Biochemist: Our starting design is an 80-residue minibinder against an Enterobacteriaceae protein implicated in DNA repair function with RecA and MutS.

The target sequence is: MSNNPYNQAKTTGELTKQVASALIDRRLRLTTAESCTGGSLAAALCAEADTAAFYDIGLITFSDRAKQKLLGVNASTLEKYSAVSRQTVEEMSTGALARFRGGYQHCY

The starting binder is: MAVVVGRPEDPEPDTARRMFAEHGRPVGPGAQVVSRDPEVLRDARRLVRHIFRPLQRRIARRLRRLGYPPAAIRRAVRRV

In silico complex, binder last:
């Protein structure tokens, strides 16, 4: 284990707590959409004790059909640029913003 | 491969494309984070980068099984 205090790397849990704290302080919630990561981001977020306070919805849209149906990704984008393209990620992001945006919610 | 971390702070749905254009930030070619709040954006980008980096080999193997060409795989999993 490294004991150099000037070079300490942050863990997934520490980074997740930073995101969670920032969202809770601002009464914001997170929406995520994943594909080939298989939900690894959602899993990290859900490992926190107060997940419900900062996380609204996580989508795992693996197939082209799921991306189209749930996030509104255009079939032409998937055909022209493929599912692993910046253009597809852009449409997944805008789809998530338009359809599943986290609102202001009070912590329960 | 897309990993999207985003939060609309504007309730109007027709501004989603504008929100992305103004406040979307890439984390490598395979992920985007969208937030009007610069501290949320910074922290979320760091988390996404941290999650994505150790998964690069697993993602590349999965994409090969799905038949993606090697150049597209390299672009999708290149550093975040």

How does it sit?

Structural biologist: All structures and binding effects here are computed, not measured. The binder's first strand lies along the target's strand around Thr31. Its first helix meets the target helix carrying Ser93 and Leu97, while its second covers a largely hydrophobic surface that includes target Leu15, Val19 and Leu41.

Biochemist: What does the mutation I51L do in the binder's second helix?

Structural biologist: The predicted effect is neutral. Leucine keeps target Leu41 and exchanges Ser40 for Ala44, suggesting that either hydrophobic shape fits. The starting design remains our best so far, the incumbent.

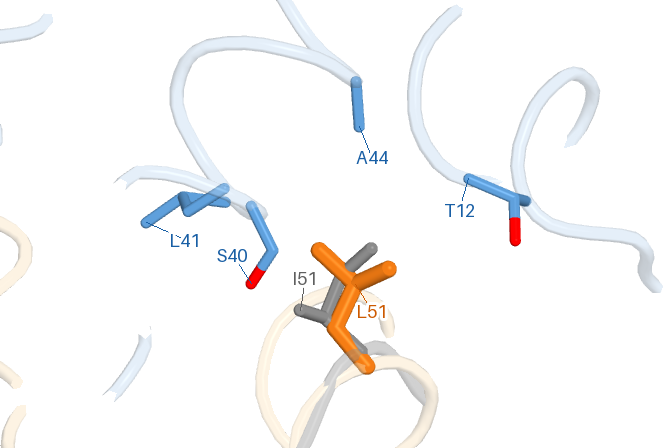
I51L beside target Ser40, Leu41 and Ala44, with the old side chain gray, the new one orange and target residues blue. Dashes in these pictures mark polar contacts in a single prediction; the text goes by what most predictions agree on, which may be fewer bonds.

Biochemist: And L47E, one turn earlier?

Structural biologist: It is predicted to bind far more weakly. Binder Leu47 nestles among target Leu15, Thr16, Val19 and Leu41. The variant cannot be placed reliably, but burying a charge in that greasy patch is probably costly.

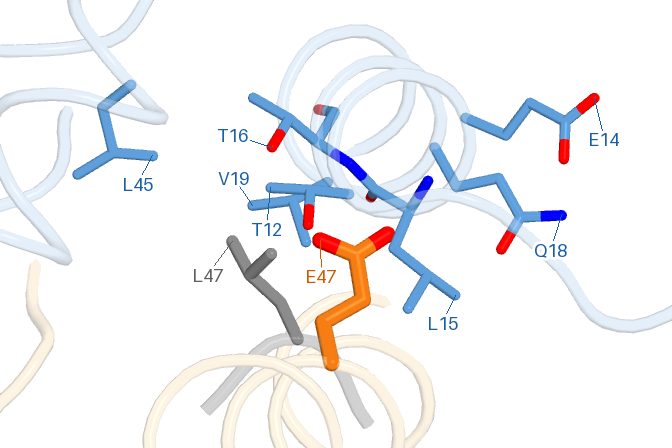
L47E laid onto the earlier pose, near target Leu15, Thr16 and Val19.

Biochemist: What about V4L, in the first strand?

Structural biologist: It comes out level in the prediction. The side chain trades target Ser93 for Leu30, and binder Asp10 loses a hydrogen bond to target Arg101.

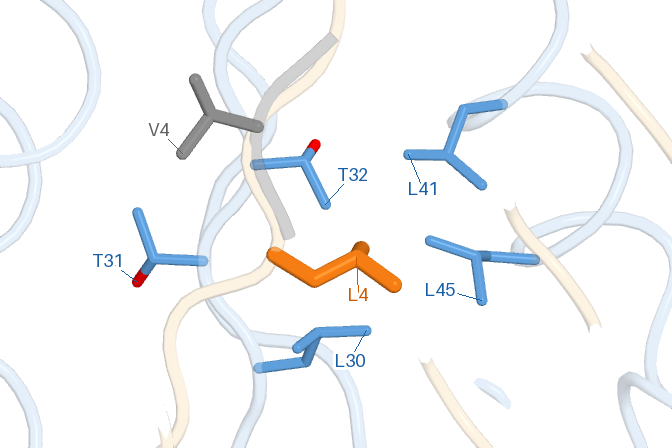
V4L near target Leu30, Thr31 and Thr32, with the old binder laid onto the new pose.

Biochemist: How does D43A fare in the second helix?

Structural biologist: The modelled interface is no better or worse. Alanine keeps target Val19 and adds Gln18. Hydrogen bonds to target Gln8 and Gln18 appear elsewhere, while binder Glu39 loses its salt bridge to target Arg26.

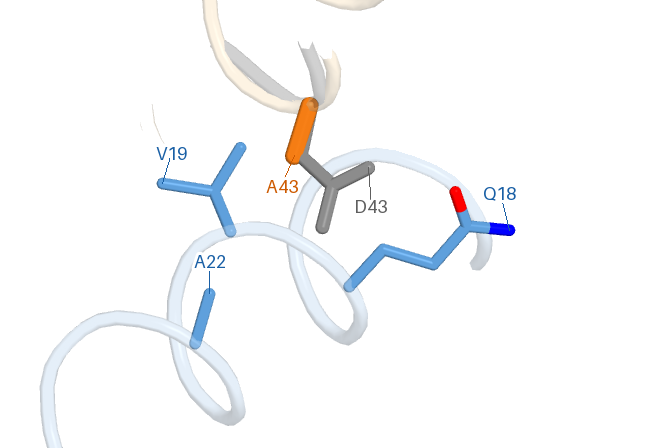
D43A beside target Gln18, Val19 and Ala22.

Biochemist: Back in the first strand, what does V4F do?

Structural biologist: Predicted binding is essentially unchanged. Phenylalanine leaves target Ser93 for Thr31, Leu97 and Arg101, with a backbone hydrogen bond to Thr31. The ring is accommodated without benefit, so binder Val4 stays.

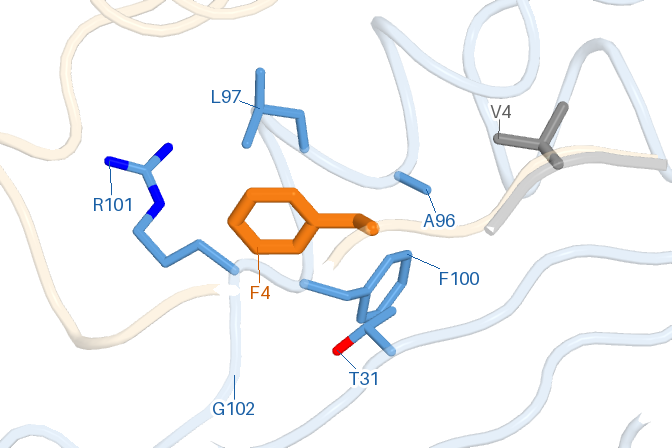
V4F near target Thr31, Leu97 and Arg101, with the old binder laid onto the new pose.

Biochemist: And P11A, in the loop before the first helix?

Structural biologist: It outperforms the start in silico and becomes the incumbent. Proline only grazes target Arg101, and alanine only grazes Leu97 and Ala98. Binder Asp10 gives up its hydrogen bond to target Arg101 and settles against Leu97. Removing proline's backbone constraint may let the loop sit better.

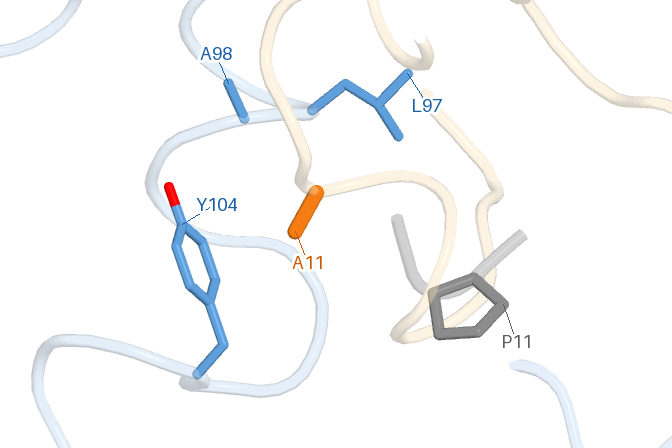
P11A near target Leu97 and Ala98, with the old binder laid onto the new pose.

Biochemist: What happens with R7I+D37Y+L47M?

Structural biologist: The variant ties in the prediction and is not kept. In the binder's loops, Ile7 moves from target Leu28 to Arg101, and Tyr37 touches target Arg26 and Leu28 but forfeits aspartate's salt bridge. Binder Met47 reaches target Leu45 instead of Leu41. Individual gains and losses could be cancelling.

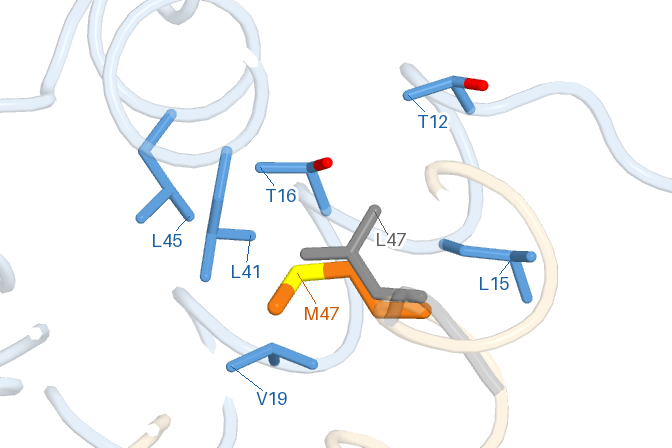
L47M from the combined variant, among target Leu15, Val19, Leu41 and Leu45.

Biochemist: What about R36P, in the loop before the second helix?

Structural biologist: The predicted effect is negative. Neither residue holds a lasting contact with the target, but the binder shifts, and backbone pairing with target Ala33 passes from binder Ala2 to Val3. Proline may act indirectly by restricting the loop.

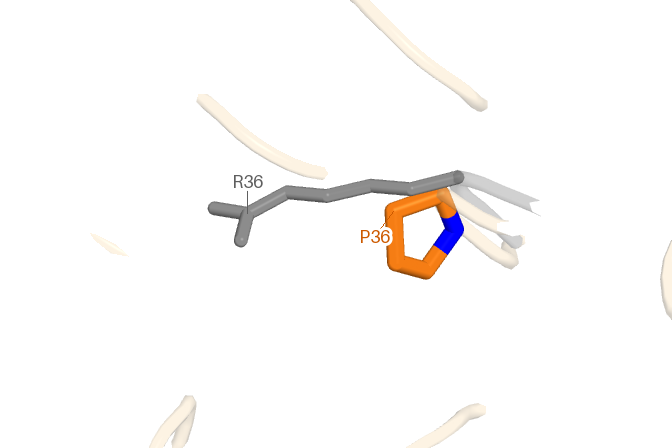
R36P, with no target residue close enough to draw.

Biochemist: And M1K+A2F+H50V?

Structural biologist: The modelled interface deteriorates sharply, and the pose moves. In the binder's first strand, Lys1 loses target Leu41, while Phe2 trades target Ser93 for Val89. In its second helix, Val50 cannot make histidine's hydrogen bonds to target Thr12. No single mutation can take the blame.

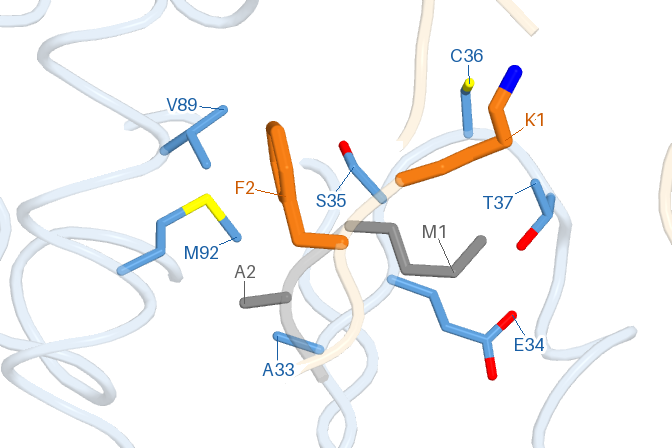
M1K+A2F near target Ala33, Thr37, Val89 and Met92.

Biochemist: How does I51Q compare?

Structural biologist: It underperforms in silico. Glutamine hydrogen-bonds to target Thr12 but abandons isoleucine's packing against Ser40 and Leu41. Since leucine is tolerated here, hydrophobic contact seems worth more than that bond.

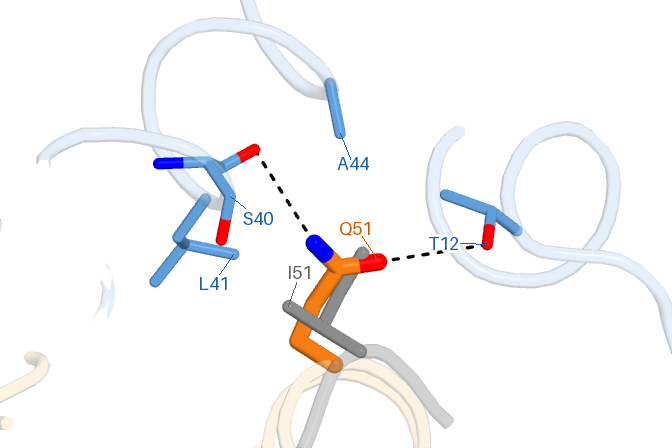
I51Q beside target Thr12, Ser40 and Leu41.

Biochemist: What does L47M do alone?

Structural biologist: It is predicted to bind about as tightly as the incumbent, which stays. Methionine retains target Leu15, Thr16 and Val19, again swapping Leu41 for Leu45. Unlike glutamate, it preserves the nonpolar character this patch appears to need.

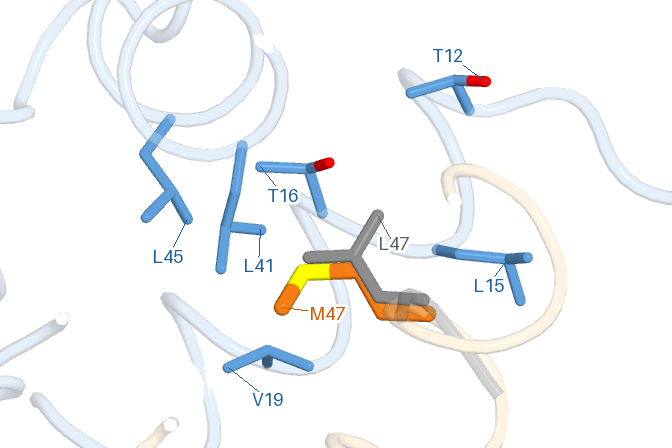
L47M among target Leu15, Thr16, Val19, Leu41 and Leu45.

Biochemist: And F20V, in the first helix?

Structural biologist: This one comes out ahead in the prediction and joins P11A in the incumbent. Valine touches the same target residues, Glu90, Ser93 and Thr94. Elsewhere, binder Val4 gains target Thr31 and Ala96, and binder Gln32 hydrogen-bonds to target Ser93. Perhaps the smaller side chain lets its neighbours settle closer.

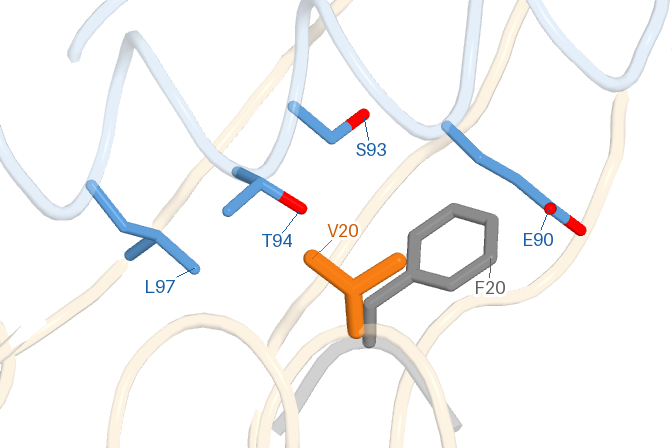
F20V against target Glu90, Ser93 and Thr94.

Biochemist: What if A11P restores the loop's proline?

Structural biologist: The variant is predicted to bind more weakly. Binder Ala11 by now rests against target Ala98 and Gly102, whereas proline finds no stable partner, and several first-strand contacts disappear. Alanine is thus favored with either residue at binder position 20.

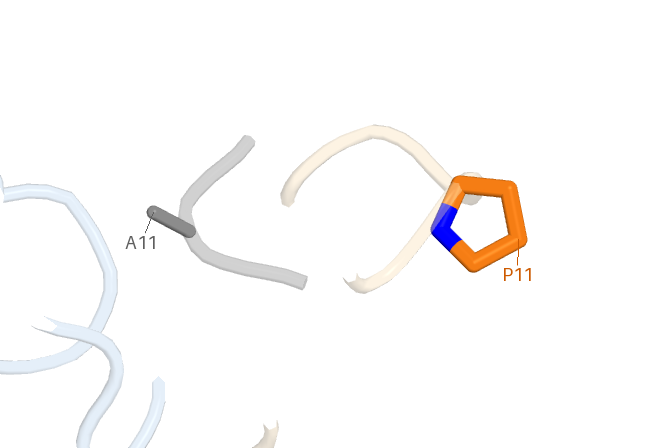
A11P, with the old binder laid onto the new pose and no target residue near enough to draw.

Biochemist: What about A44I, in the second helix?

Structural biologist: It makes no appreciable difference in silico. Isoleucine leans on target Val19, which alanine scarcely reaches, but the fuller contact brings no advantage and is not carried forward.

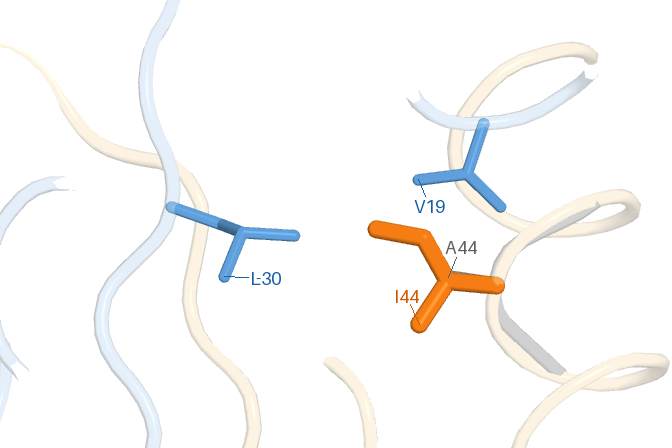
A44I near target Val19 and Leu30.

Biochemist: And M1R, at the binder's amino terminus?

Structural biologist: It comes out behind in the prediction. Methionine touches target Glu34, Thr37 and Leu41, while arginine keeps only Thr37. Lysine also loses Leu41 in the earlier combination, so a charged tip seems ill-suited here.

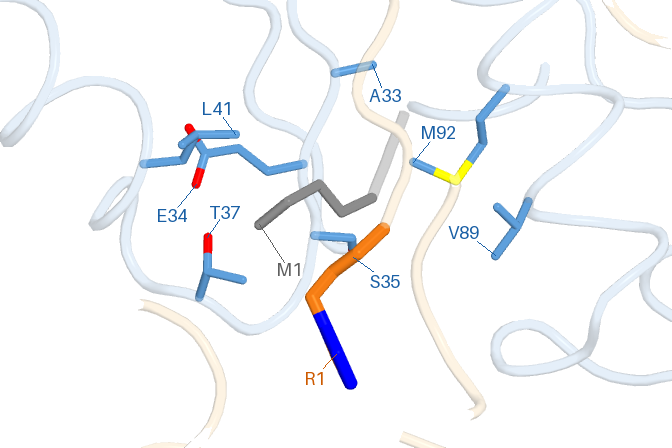
M1R beside target Glu34, Thr37 and Leu41.

Biochemist: How does A31F+V34W+R46E fare?

Structural biologist: The predicted effect is strongly negative. In the binder's third strand, Phe31 and Trp34 reach target Thr37 and Leu97 respectively, replacing glancing contacts. In its second helix, Glu46 keeps target Leu15 and removes a like-charge pairing with target Lys10. Those changes look helpful, so they don't explain the result. Binder Met1 and Val3 lose contacts, possibly because the bulky rings disturb the first strand.

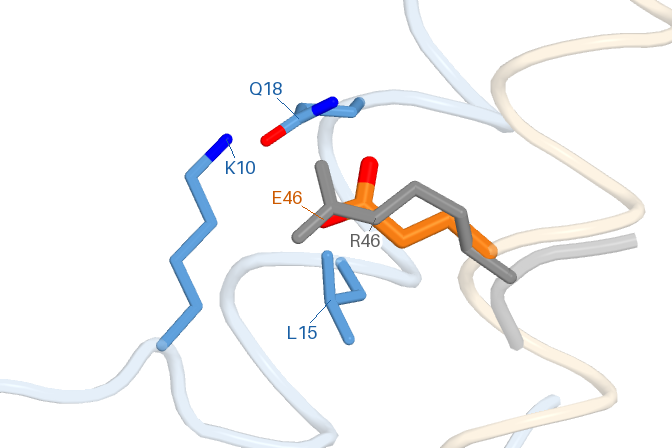
R46E near target Lys10, Leu15 and Gln18.

Biochemist: What about A31S+Q32K+D43A?

Structural biologist: The modelled interface improves, and all three mutations are kept. Binder Ser31 still just brushes target Val89, and binder Lys32 keeps Val89 but loses the hydrogen bond to target Ser93. Binder Ala43 retains target Gln18 and Val19, while binder Glu39 loses its salt bridge. These contacts don't account for the gain. D43A alone is neutral in the starting design, but its share here is unknown.

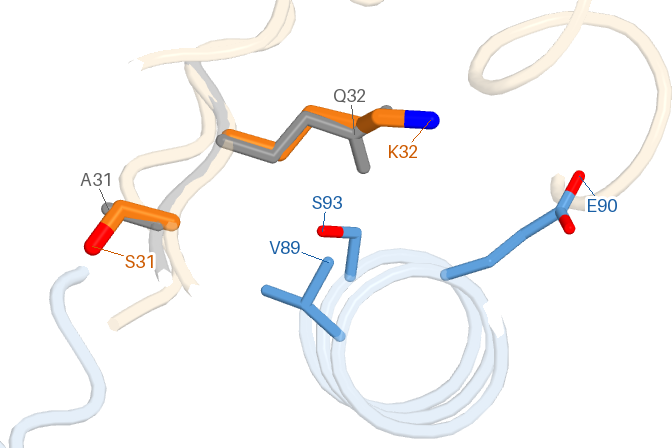
A31S+Q32K near target Val89, Glu90 and Ser93.

Biochemist: Which design is best overall?

Structural biologist: The one carrying P11A+F20V+A31S+Q32K+D43A, which is predicted to bind far more tightly than the start, with a confidently modelled interface.

Its sequence is: MAVVVGRPEDAEPDTARRMVAEHGRPVGPGSKVVSRDPEVLRAARRLVRHIFRPLQRRIARRLRRLGYPPAAIRRAVRRV

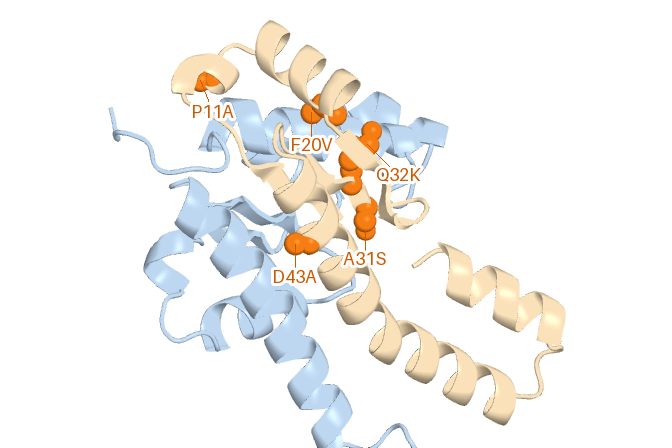
The whole final complex, with the target pale blue, the binder pale orange and side chains that differ from the start as orange spheres.

Biochemist: So what does this target want from a binder?

Structural biologist: The predictions favor a first strand whose Ala2 and Val4 pair through the backbone with target Ala33 and Thr31, with nonpolar Met1 reaching target Leu41. In the second helix, they favor hydrophobic side chains facing target Leu15, Val19 and Leu41: leucine or methionine at binder position 47, and isoleucine or leucine at 51. Binder His50 adds a hydrogen bond to target Thr12, though it is never changed alone. Toward the target helix bearing Ser93 and Ala98, the binder does better with valine than phenylalanine at 20, and with alanine than proline at 11. Binder Ser31, Lys32 and Ala43 are favored only as a set.

The predictions argue against positive charge at binder position 1, glutamate at 47, glutamine at 51 and proline at 11 or 36. Large aromatics at 31 and 34 are suspect, though only from a combined variant, and extra bulk at 4 or 44 buys nothing.